Side-chain changes in a nanobody designed against HicB

The target was the HicB protein from Chroococcales: MMKYKGYEAKIEYDEEDRLFFGRVINIKDVIVFDGLSVDELEQAFHEVIDEYLSDCQTLNKTPEKPISQLSSLMSGE

The starting nanobody, numbered sequentially along its chain, was: QLQLVESGGGLVQAGGSMRLSCAASRNIIRYSVGWHRQAPGKQRELVAKIESWLTDYADSVKGRFTISRDNTKNTVYLQMNSLKVEDTAVYYCAARDHKTREDYWGQGTQVTVSS

All structures and outcomes described here came from computational predictions of the binding interface, and none was measured.

Step 1. With L54H, the binder was expected to bind about as tightly as the starting design. In the second complementarity-determining region (CDR2), L54 had only grazed target D55 and L59, whereas histidine formed a hydrogen bond to D55. Elsewhere, binder K99 gained packing against target D34, but binder D97 also drew near that like charge, so gains and costs may have cancelled. The starting design remained the reference.

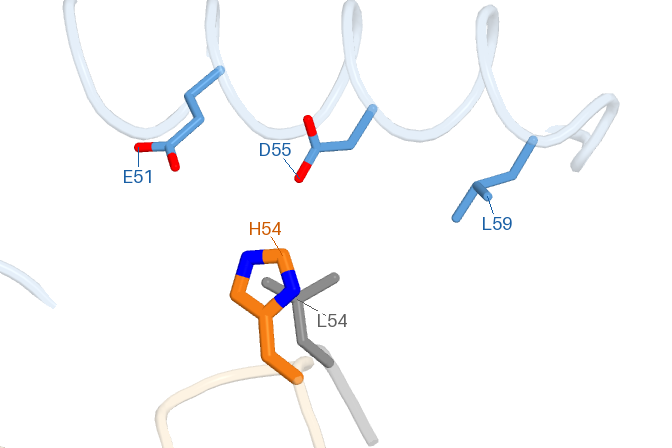
L54H near target E51, D55 and L59, with the old side chain in gray, the new one in orange and target residues in blue. Only one of the repeated predictions is pictured each time, with dashes for its possible hydrogen bonds; the description keeps to bonds found in a majority of the models.

Step 2. The predicted grip of the S52T variant on the target loosened. Binder S52, also in CDR2, had lightly touched target V30 and V32, and threonine could not be placed with confidence. Its extra methyl group creates a branch at the beta carbon, next to the backbone, where there may have been little room. Serine was retained.

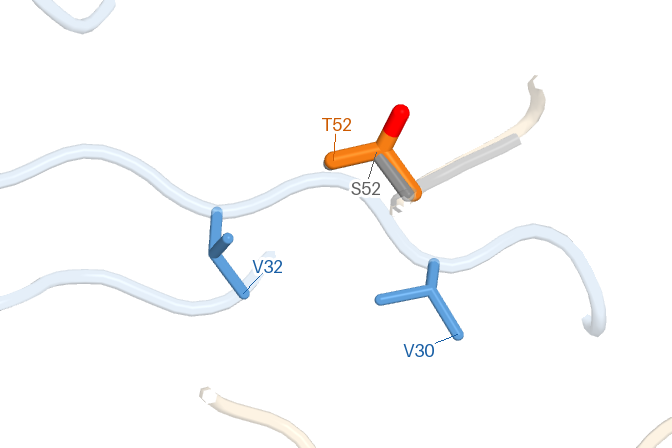
S52T beside target V30 and V32.

Step 3. Introducing W53K into the binder greatly lowered its predicted affinity. This CDR2 tryptophan had rested against target D29, I31, V48, E51, Y52 and D55, with a hydrogen bond to D55 and a backbone-to-backbone one to V30. The lysine variant had no reliable pose and was dropped. Despite the acidic surroundings, a flexible positive chain apparently could not replace a broad aromatic ring.

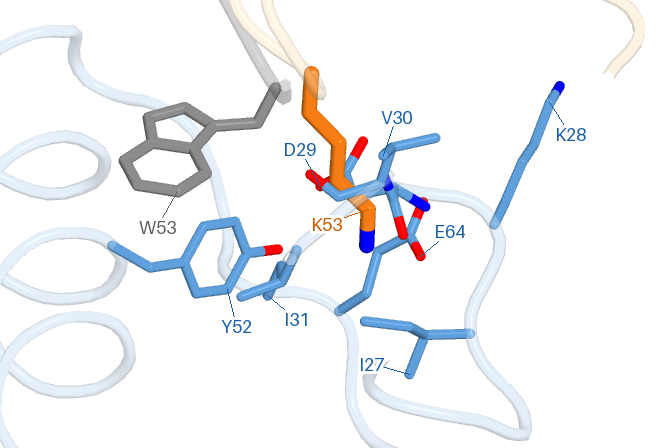
W53K laid onto the earlier design's pose, near target K28, D29, V30, I31 and Y52.

Step 4. With L54F, the binder was expected to bind less tightly. Leucine's glancing contact with target D55 and L59 gave way to an uncertain pose, so the contacts did not explain the loss. A large, wholly nonpolar ring may have suited this partly charged spot less well than leucine or histidine. Leucine stayed.

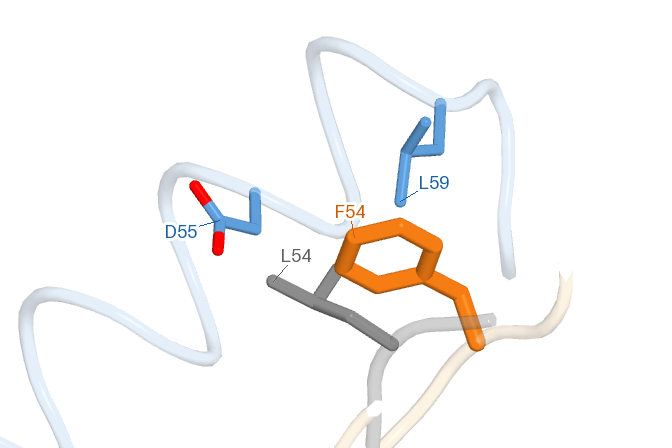
L54F beside target D55 and L59.

Step 5. The modelled grip of the I29V variant neither tightened nor loosened appreciably. In CDR1, I29 had lain against target R23, V30 and V32. The shorter valine kept V32 and met F21 in place of the other two, while binder K99 added packing on target D34. One set of nonpolar contacts seemed to substitute for another, and the reference was unchanged.

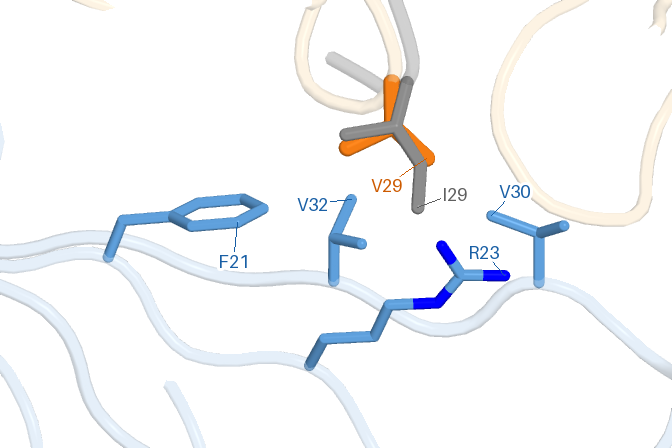
I29V among target F21, R23, V30 and V32.

Step 6. Introducing S52I into the binder sharply lowered its computed affinity. Whereas serine had sat lightly by target V30 and V32, isoleucine yielded no dependable pose. It is beta-branched like threonine but larger, so the steeper loss was consistent with crowding near the backbone. The change was discarded.

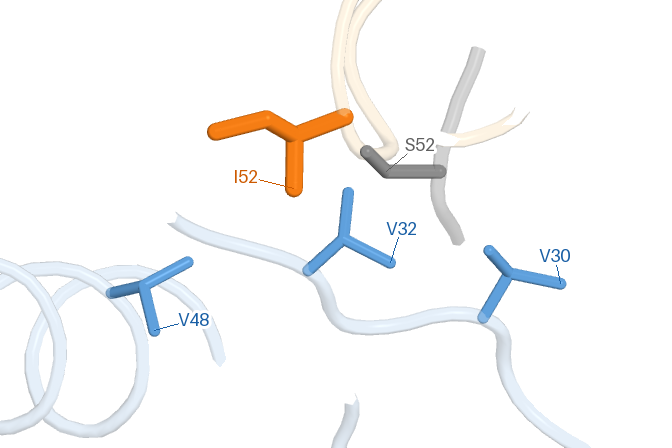
S52I beside target V30, V32 and V48.

Step 7. With K99G, the binder was predicted to bind less tightly. K99, in CDR3, had formed a salt bridge with target D34, which glycine cannot do, and the variant's pose was uncertain. Loss of the charge pair, perhaps together with a more flexible loop, was a plausible cause. Lysine was kept.

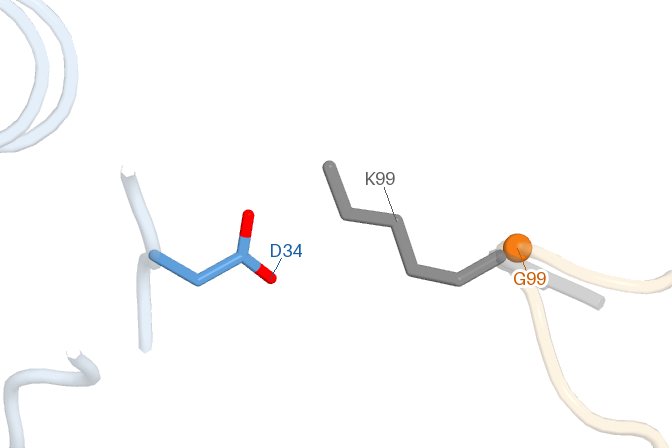
K99G laid onto the earlier design's pose, opposite target D34.

Step 8. The predicted grip of the S52M variant tightened. Where serine had only brushed target V30 and V32, methionine packed against I31, V32 and V48. Its long, unbranched chain probably reached this hydrophobic patch while staying slim near the backbone. This variant became the reference.

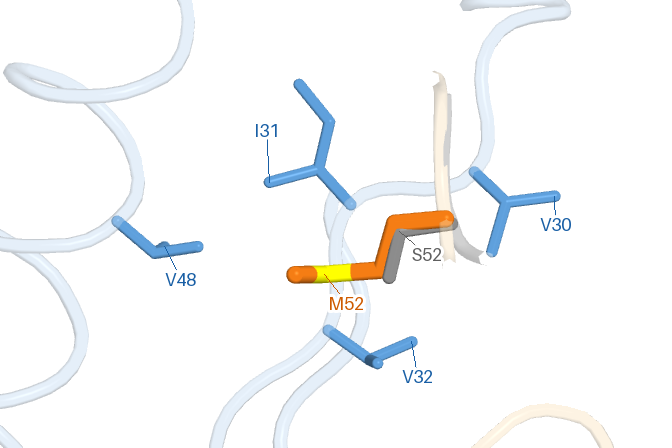
S52M among target V30, I31, V32 and V48.

Step 9. Introducing M52G into the new reference lowered its predicted affinity. Glycine gave up the packing on target I31, V32 and V48, leaving only a faint contact with V30. Binder R26 also lost packing on target E16, while binder K99 gained some on target D34. The vacated hydrophobic patch was the likeliest cause, and methionine was retained.

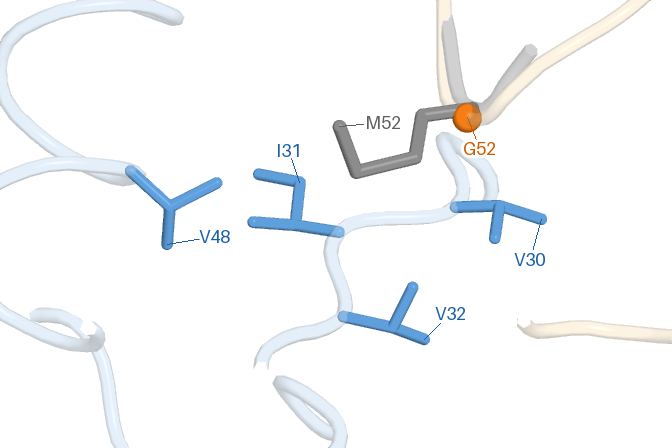
M52G beside target V30, I31, V32 and V48.

Step 10. With R30N, the binder was expected to bind about as tightly as the reference. In CDR1, R30 had formed salt bridges with target D17 and D34 and leaned on L19 and F21, of which asparagine kept only F21. Binder R26 lost its bridge to target D14 and its packing on E16, and binder I29 parted from target F21. Binder K99 may have compensated, since it gained a bridge to target D17 and packing on L19 and D34. The change was not carried forward.

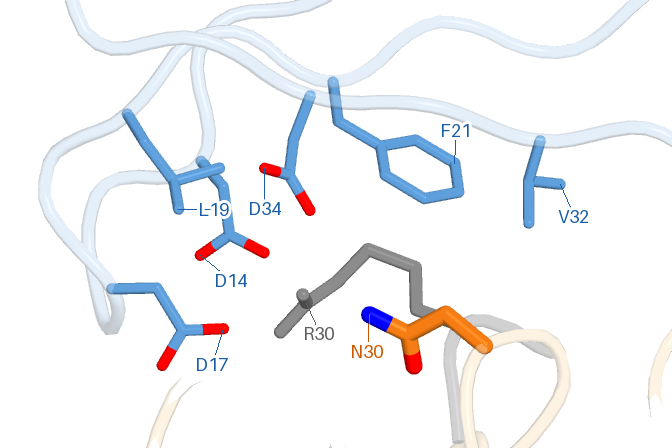
R30N near target D14, D17, L19, F21 and D34.

Step 11. The computed grip of the K99R variant on the target tightened. In the reference, lysine by now formed salt bridges with both target D34 and E40, and arginine kept the same pair, so the partners alone did not explain the gain. Its broad guanidinium group may have engaged two carboxylates with better geometry. The variant, carrying M52 and R99, became the reference.

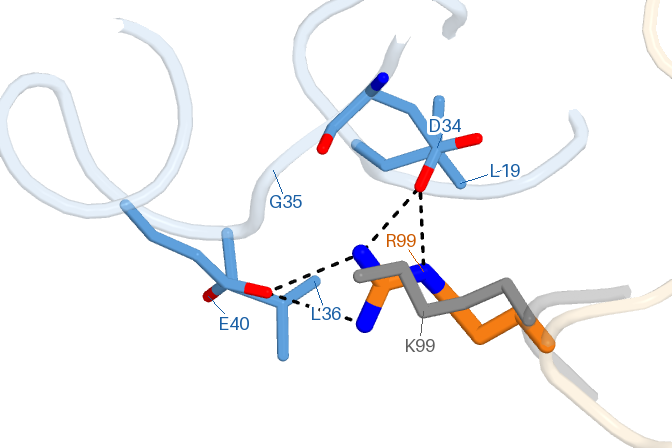
K99R near target L19, D34, L36 and E40.

Step 12. Introducing I29V into this reference left its predicted affinity about the same. Isoleucine had contacted target F21, R23, V30 and V32, while valine held only F21 and V32. As in step 5, the contacts with R23 and V30 appeared to add little. Isoleucine remained in place.

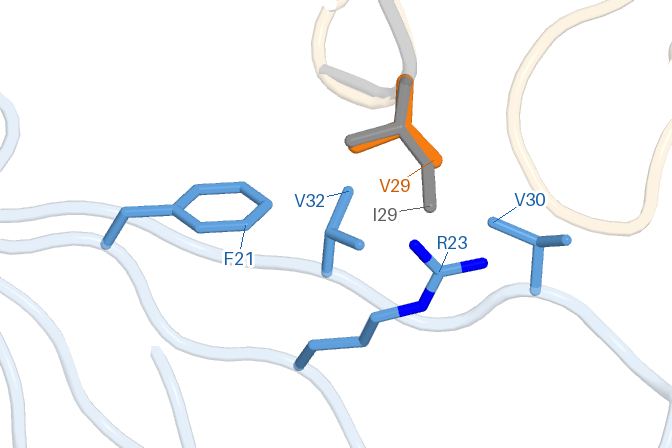
I29V beside target F21, R23, V30 and V32.

Step 13. With W53Y, the binder was expected to bind more tightly. Tyrosine preserved the packing on target D29, I31, Y52 and D55, the hydrogen bond to D55 and the backbone bond to V30, but lost tryptophan's contacts with V48 and E51. Those losses did not account for a gain, although the smaller ring may have fitted more easily, or its hydroxyl may have met D55 at a better angle. Y53 joined M52 and R99 in the reference.

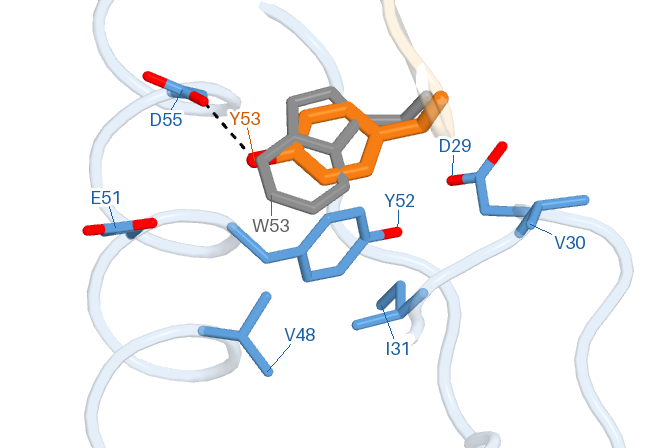
W53Y among target D29, V30, I31, V48, E51, Y52 and D55.

Step 14. The modelled grip of the M52L variant loosened. Methionine had nestled against target I31, V32 and V48, whereas leucine merely skimmed V30, V32 and V48. Leucine is also hydrophobic but is shorter and forked, which suggested that reach and shape mattered here. The reference was unchanged.

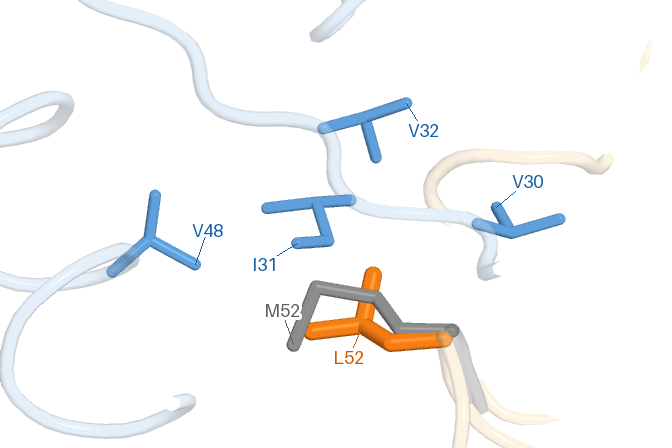
M52L beside target V30, I31, V32 and V48.

Step 15. Introducing M52G into the binder again lowered its expected affinity. As in step 9, packing on target I31, V32 and V48 dwindled to a slight touch on V30. Binder Y53 and R99 had apparently not made the methionine dispensable, and it was kept.

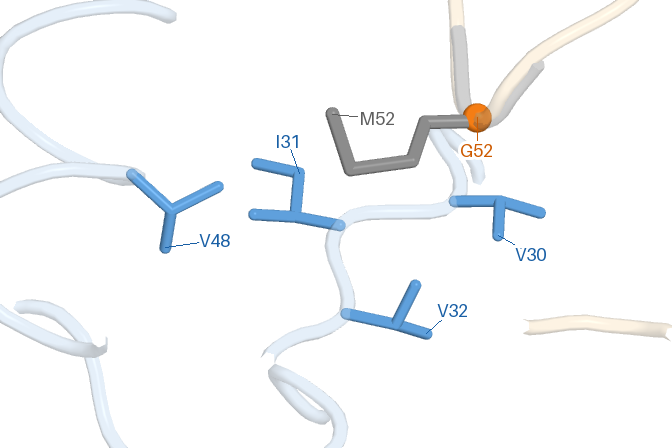
M52G near target V30, I31, V32 and V48.

Step 16. With M52V, the binder was predicted to bind far less tightly. No trustworthy pose emerged to compare with methionine's packing on target I31, V32 and V48. Valine probably combined too short a reach with the beta branch shared by threonine and isoleucine. The change was discarded.

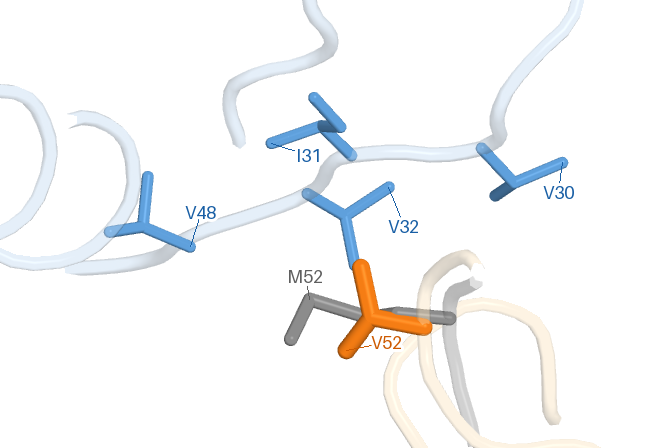
M52V beside target V30, I31, V32 and V48.

The best design overall was that of step 13, which carried S52M, W53Y and K99R and was predicted to bind far more tightly than the start. Its sequence was: QLQLVESGGGLVQAGGSMRLSCAASRNIIRYSVGWHRQAPGKQRELVAKIEMYLTDYADSVKGRFTISRDNTKNTVYLQMNSLKVEDTAVYYCAARDHRTREDYWGQGTQVTVSS

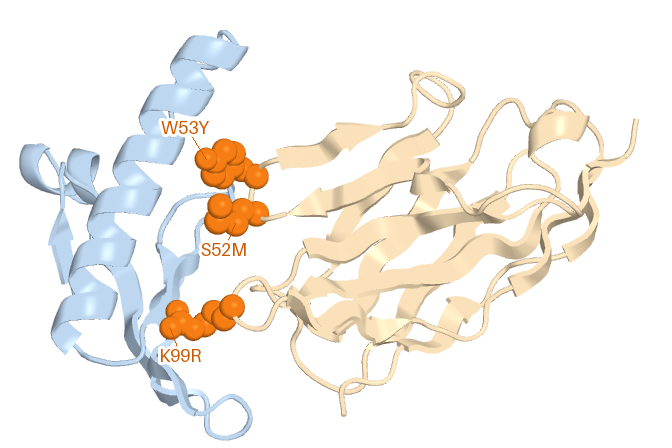
The whole final complex, with the target in pale blue, the binder in pale orange and the side chains that differ from the start as orange spheres.

The predictions favored a binder that met the hydrophobic surface of HicB with CDR2 and its acidic residues with CDR1 and CDR3. At binder position 52 they preferred long, unbranched methionine, reaching target I31, V32 and V48. At position 53 they preferred an aromatic ring, tyrosine over tryptophan, lying against target I31 and Y52 and hydrogen bonding to D55, with its backbone paired to V30. At position 99 they preferred a positive charge, arginine over lysine, facing target D34 and E40.

In the confidently modelled final interface, binder R26 also formed salt bridges with target D14, E16 and D17, binder H98 hydrogen bonded to target D34, and binder D97 lay near the like charge of target D17, but none of these positions was varied. Binder I29 and R30 added packing and salt bridges respectively, yet valine at 29 and asparagine at 30 were tolerated, as was histidine at 54. The predictions disfavored beta-branched residues at 52, especially isoleucine and valine, and ranked glycine and leucine below methionine there. They also weighed heavily against lysine at 53, and more moderately against phenylalanine at 54 and glycine at 99.